The starting design was a 63-residue minibinder against 2-amino-4-hydroxy-6-hydroxymethyldihydropteridine pyrophosphokinase from Kaistella, an enzyme of folate synthesis. All structures and binding effects described here were computed and would need to be confirmed by experiment.

Target sequence: MSQHEVTLLLGSNVGNTENNIKTAIRLLEAKIGTIIARTEMITTEPVEFDSNNFFCNIAIVIKTQYSPISLLKQLKAFERLMGRSTDTSVSKIYEDRIIDIDVIFFDKISFYSTELIIPHEKHLHQREFSRRLLDELMNIKKQ

Starting binder sequence: QVIIFRFSEEVTPAQVADYAKDFKTKANRKRFYKSIKALLAKTKDPKKRAELKALLAEVKEQI

Modelled complex:
Amino acid sequence: MSQHEVTLLLGSNVGNTENNIKTAIRLLEAKIGTIIARTEMITTEPVEFDSNNFFCNIAIVIKTQYSPISLLKQLKAFERLMGRSTDTSVSKIYEDRIIDIDVIFFDKISFYSTELIIPHEKHLHQREFSRRLLDELMNIKKQ
Amino acid sequence: QVIIFRFSEEVTPAQVADYAKDFKTKANRKRFYKSIKALLAKTKDPKKRAELKALLAEVKEQI
């Protein structure tokens, strides 16, 4: 099995968003692949929401043996696992994922299917927070 | 499901073989075959060419 280099963007806007990201990173490294680079975490207040729903984002590069669709399946299962509330009284937000993981780049390929689009055009071209993190990641890799 | 799949010369034959796991339908295997054929056409290294030719034969057998 070959090792693949994959760029992921992680986000959280429910609960303790910084802790959610830290937990996700620990579990990703345990279950999916080795982290070889990462940005600093950024926290952004949502314009349309209460201050209790801060966005927290990070970009990382991992090495993994999963193929693109297999990786997507693993990431979706991971999001569902993390989506369980520690307090069942708030189970209504159970349908909202506490972690969102998007595949931005996978090796040097273009992969377009009904389930997965790589490179991730919206994050690359339409979302400033994503471009900021991806630029930072490129600078880190230069060092 | 229709898949557009392209890769650069920097992708190794071993990595290309791993991508096969995502192309399980006849239609997807034909597209995968065409993508490997395109990579072979622009690959100069004899060792890589031999590995890609072997992979093409294997994928063609499965179509």

The binder laid its first strand alongside a target strand, with I4, R6 and the loop residue S8 making backbone hydrogen bonds to target Y112, S110 and K108. Binder F5 rested against target I109 and F111, and binder F7 against I109. The binder's first helix covered the neighbouring surface: Q15 and D18 met the target's N-terminal residues, Y19 lay against target H4, F106 and I109, and D22 reached the start of a target helix at S67, P68 and I69.

Trial 1 made F5D+D18W, which was predicted to weaken binding severely. The variant could not be placed reliably on the target. The strand edit put a charge where F5 had covered the hydrophobic target residues I109 and F111, while the helix edit replaced D18, which had hydrogen bonded to target S2 and H4, with a bulky ring. Either could have been responsible.

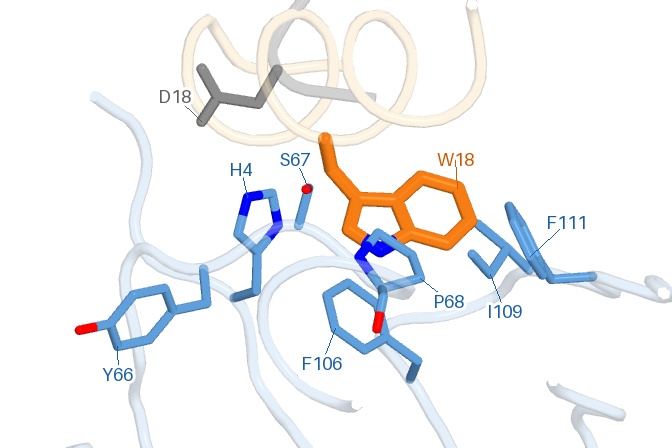
D18W, with the variant laid onto the earlier design's pose, near target H4, Y66, S67 and F106; in all close-ups the old side chain is gray, the new one orange and the target's residues blue. Each close-up shows one of several predicted models, with close polar atoms joined by dashes; the text counts only contacts that most of the models share.

In trial 2, D22N gave a far lower predicted affinity, again without a dependable binding pose. Binder D22 had hydrogen bonded to target S67 and the backbone of I69. The first turn of a helix exposes backbone NH groups that suit a negatively charged partner. Asparagine is nearly the same size as aspartate but neutral, which suggests that the charge mattered.

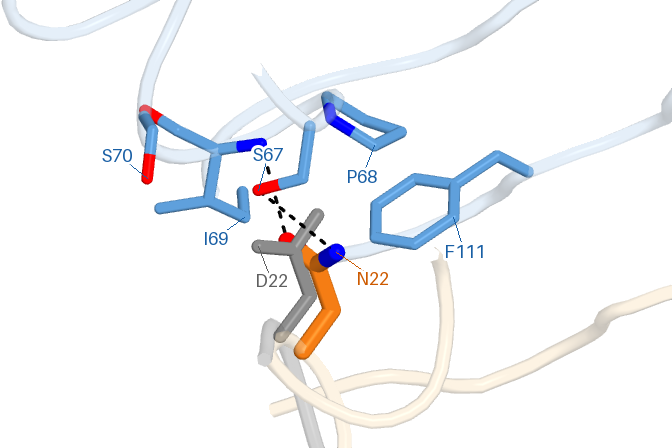
D22N beside target S67, P68, I69 and F111.

Q15E, in trial 3, underperformed the starting design in silico. This helix position still touched target H4, but it lost a hydrogen bond to the backbone of target Q3 and brought a negative charge close to target D107. Glutamine's amide can donate hydrogen bonds and a carboxylate cannot, so the lost bond and the repulsion probably both contributed.

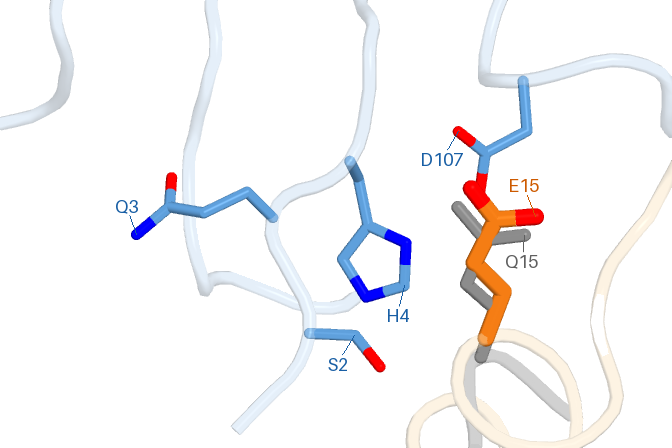
Q15E among target S2, Q3, H4 and D107.

Trial 4 tested S8Q, and predicted binding was improved. Binder S8, just past the strand, had offered only a backbone hydrogen bond to target K108. Glutamine kept it, leaned against target K108 and I109, and hydrogen bonded to target S110. Binder E9 also gained contact with K108, although binder V11 lost its own. The longer side chain apparently reached surface that serine could not, and this variant became the best design so far.

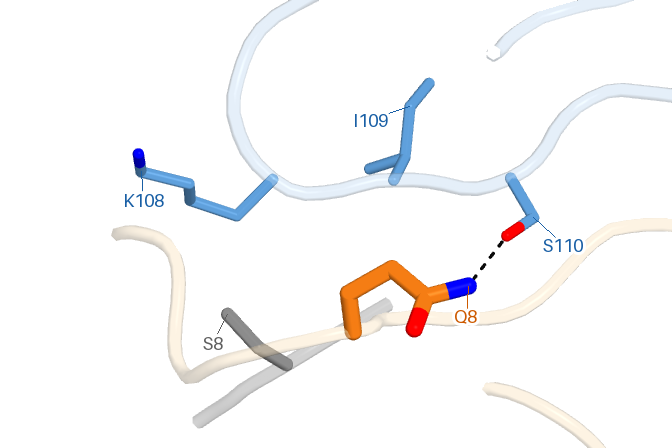
S8Q next to target K108, I109 and S110.

With R6Q+E9D in trial 5, predicted affinity was lower than for the best design so far. Strand position 6 kept its backbone hydrogen bond to target S110, and loop position 9 kept both its backbone bond and its packing with target K108. The contacts therefore do not explain the drop, and neither edit was kept.

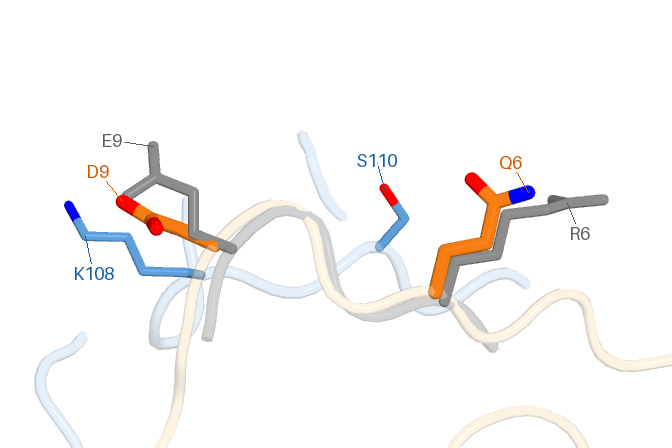
R6Q+E9D with target K108 and S110.

Trial 6 introduced Q1A+F5M, which outperformed the best design so far in silico. At the binder's tip, alanine gave up a hydrogen bond to target T114 and only grazed that residue. In the strand, methionine covered target I109 and F111 as phenylalanine had. Binder V11 regained target K108, while binder Q8 lost its contacts with target I109 and S110. A flexible methionine may fit this hydrophobic patch more easily than a rigid ring, though the trial did not separate the edits. Both were carried forward alongside S8Q.

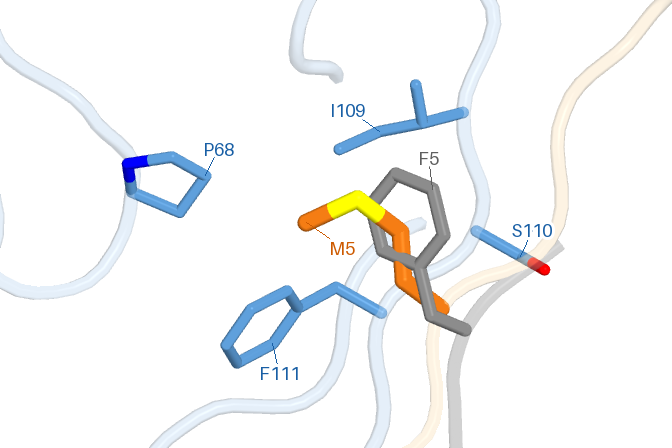
F5M against target P68, I109, S110 and F111.

M5F+D22E followed in trial 7, and predicted binding was sharply reduced. The restored phenylalanine touched the same target residues, I109 and F111. Binder E22 kept the hydrogen bonds to target S67 and I69 and added contact with target F111, but binder V11 and A14 lost their contacts with target K108 and S2. Glutamate's extra length may have displaced the helix, or the loss of methionine may have been the cost. Keeping the charge and hydrogen bonds at position 22 was not enough to protect this combination.

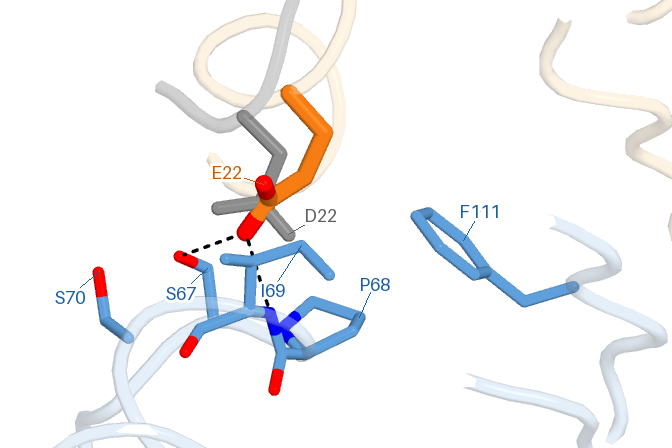
D22E beside target S67, P68, I69 and F111.

In trial 8, V2F+V11D was predicted to weaken binding greatly. Binder position 2 only brushed target Y112, S113 and T114 with either side chain. Loop position 11 still lay against target K108, but now carried a negative charge near target D107, and binder Q8 lost its backbone bond to K108. The resemblance to Q15E makes repulsion from D107 a plausible cause, although V2F may have contributed.

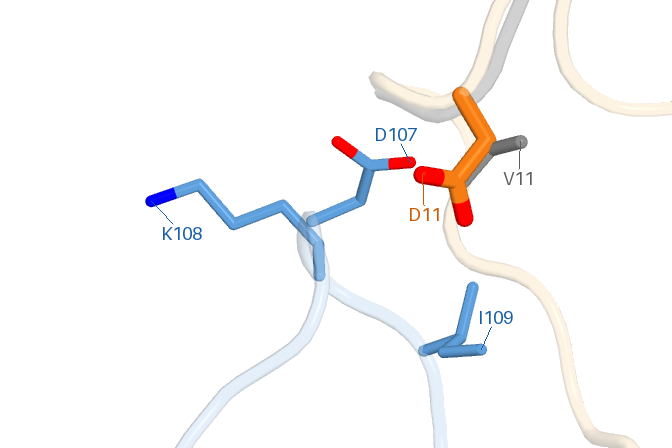
V11D near target D107, K108 and I109.

Trial 9, A1E, left predicted binding essentially unchanged. Glutamate formed hydrogen bonds to target S113 and T114, where alanine had hardly made contact, while binder D18 lost its bond to target S2. Bonds at an exposed chain end compete with water and often add little. Alanine stayed, and this indifference hints that F5M was the more useful edit in trial 6.

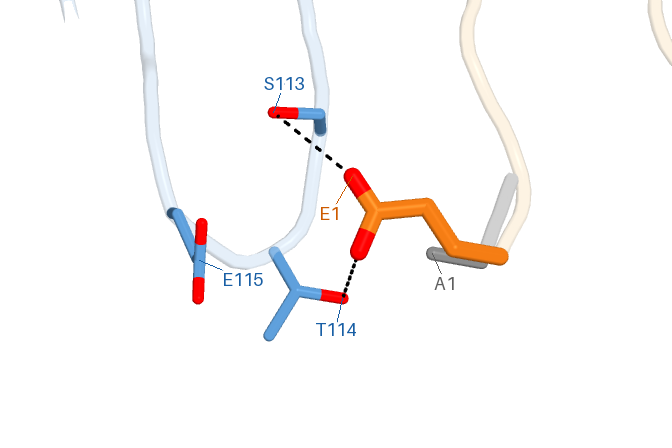
A1E with target S113, T114 and E115.

M5I+K24I, in trial 10, underperformed the best design so far by a wide margin in silico. No trustworthy pose emerged. Isoleucine is hydrophobic, but it is shorter than methionine and branches near the backbone, so it may have fitted target I109 and F111 poorly. The loop edit removed binder K24 from beside the like-charged target K73, which might seem helpful, but also put a hydrophobic group in a polar setting. The two effects could not be separated.

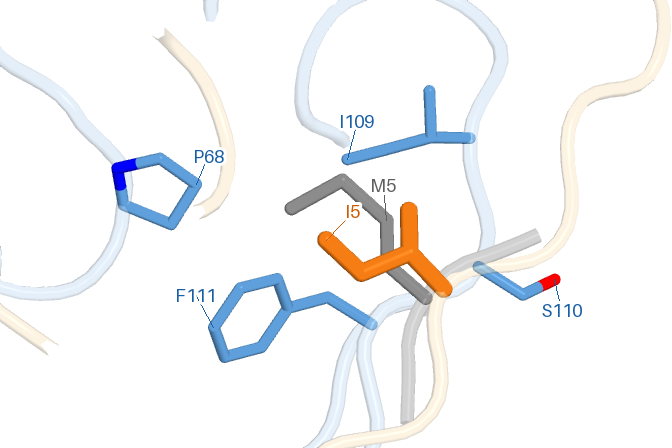
M5I against target P68, I109, S110 and F111.

For D22Y in trial 11, predicted affinity was much lower, and the binder's placement became uncertain. Tyrosine put a large, neutral ring where aspartate had bonded to target S67 and the backbone of I69. Together with D22N, this suggests that the start of the target helix favors a small, charged hydrogen bond acceptor.

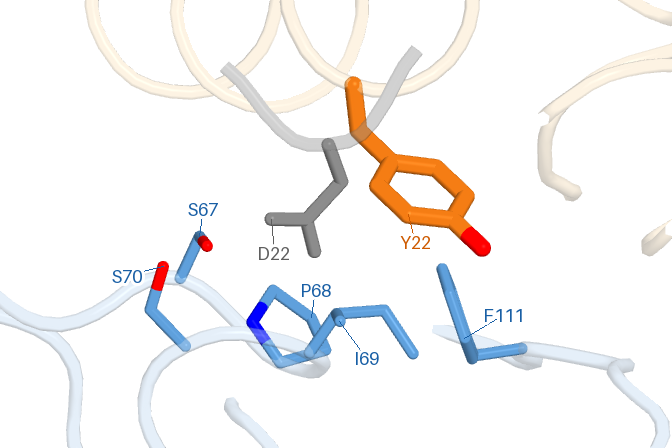
D22Y beside target S67, P68, I69 and F111.

Trial 12 made D18Y, and predicted binding was heavily reduced. Tyrosine rested against target S2 and H4 but made neither of aspartate's hydrogen bonds to them. Nearby in the helix, binder A14 lost its bond to S2 and binder Q15 its packing against H4. A large ring seems to disturb this polar cluster, which would also fit the result for the variant containing D18W.

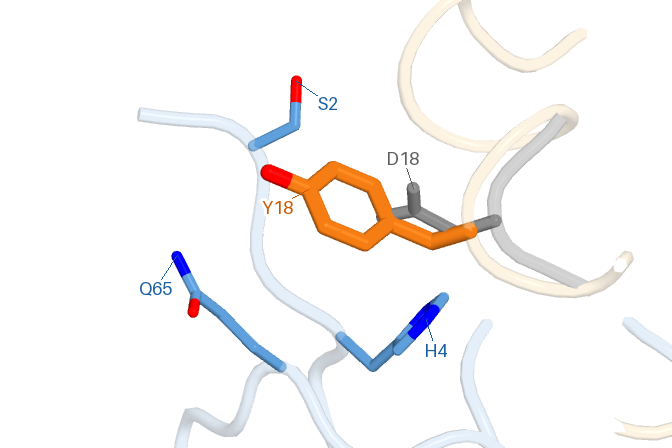
D18Y near target S2, H4 and Q65.

M5F+Q8S, in trial 13, was predicted to weaken binding markedly. Phenylalanine again covered target I109 and F111, while serine kept the backbone bond to target K108 but no longer lay against it. Binder I3 also lost target F111, and binder Q15 traded a hydrogen bond with target D107 for one with the backbone of target Q3. This variant differed from the start only by Q1A, supporting the joint value of M5 and Q8.

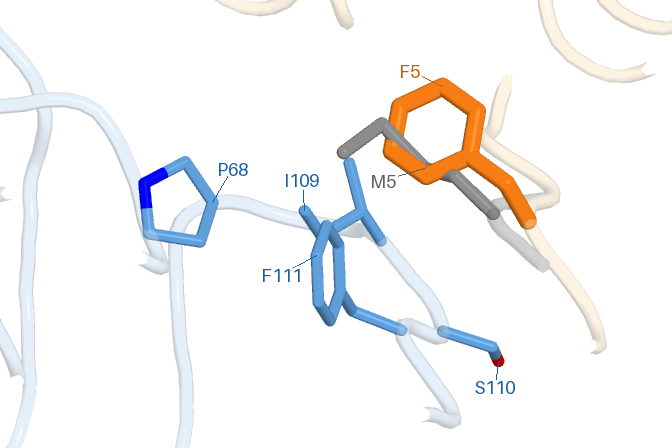
M5F against target P68, I109, S110 and F111.

Trial 14 combined F7L+Q15L, and predicted affinity fell far below that of the best design so far. The complex could not be modelled with confidence. In the strand, F7 had rested on target I109. In the helix, Q15 had touched target H4 and hydrogen bonded to target D107, a bond that leucine's side chain cannot make. This trial alone could not show which edit was costly.

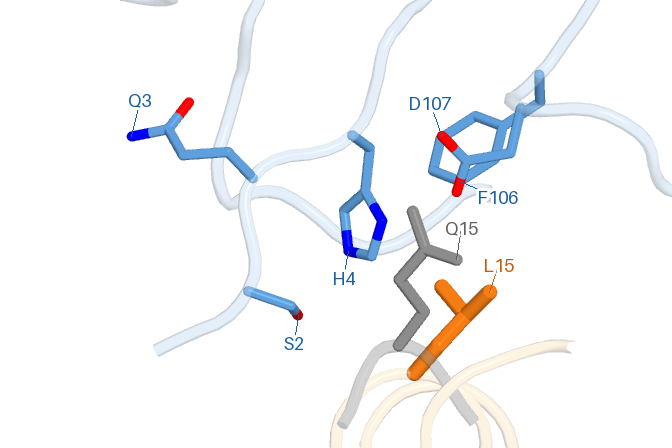
Q15L among target S2, Q3, H4, F106 and D107.

In trial 15, F7L by itself was predicted to strengthen binding. Leucine kept the contact with target I109, while binder M5 lost its contact there and binder A14 and D18 lost hydrogen bonds to target S2. These changes do not explain the gain, though a smaller hydrophobic side chain may sit more comfortably against I109. The result pointed to Q15L as the damaging edit in trial 14, perhaps because it left D107 facing a nonpolar group. F7L joined the best design so far.

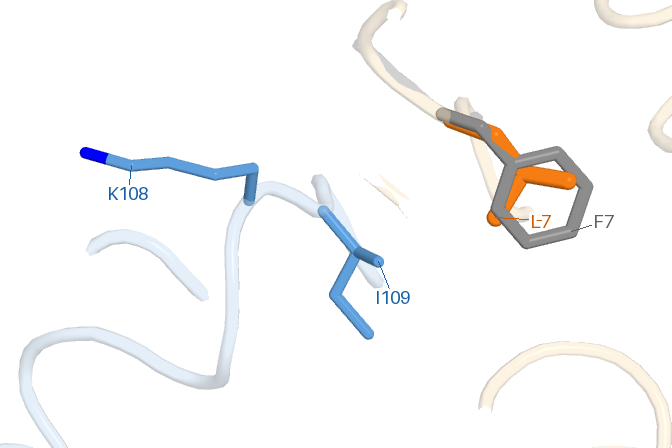
F7L next to target K108 and I109.

With A14R in trial 16, predicted binding was about the same. Alanine at this helix position had only skimmed target Q3, and arginine found no lasting partner on the target. The side chain probably faced solvent, and the edit was not kept.

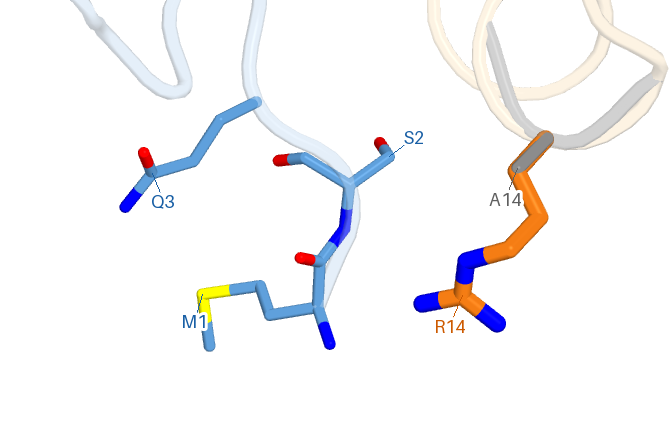
A14R near target M1, S2 and Q3.

The best design overall came from trial 15 and carried Q1A+F5M+F7L+S8Q. It far outperformed the starting design in silico, with a confidently predicted interface.

Final binder sequence: AVIIMRLQEEVTPAQVADYAKDFKTKANRKRFYKSIKALLAKTKDPKKRAELKALLAEVKEQI

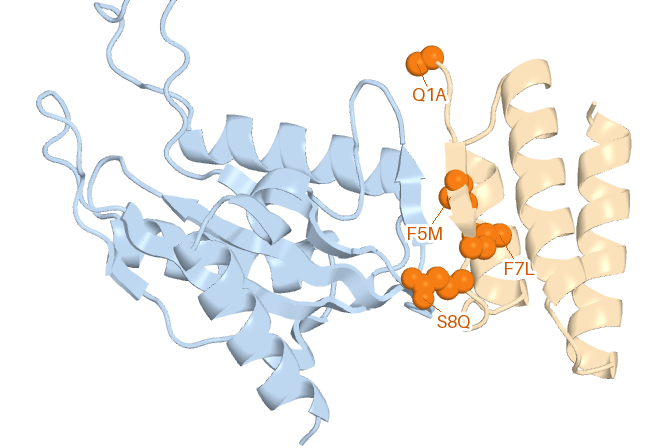
The whole final complex, with the target in pale blue, the binder in pale orange and the side chains that differ from the start as orange spheres.

For this target, the predictions favor a binder whose backbone pairs with target Y112, S110 and K108 through positions 4, 6 and 8. Along that strand they favor moderately sized hydrophobic side chains, methionine at 5 against target F111 and leucine at 7 against target I109, followed by a glutamine at 8 long enough to lie along target K108. On the binder's helix they favor a neutral hydrogen bond donor, Q15, near target Q3 and D107, a compact D18 bonded to target H4, and D22 at target S67 and I69. Binder Y19 bridged target H4, F106, D107 and I109, but was never varied.

The predictions argue against negative charge near target D107, at binder position 15 and probably 11, against a nonpolar residue at 15, against bulky rings at 18 or 22, and against neutralizing D22. The edits at positions 1 and 14 made little difference on their own, and extra contacts were no guarantee of higher predicted affinity.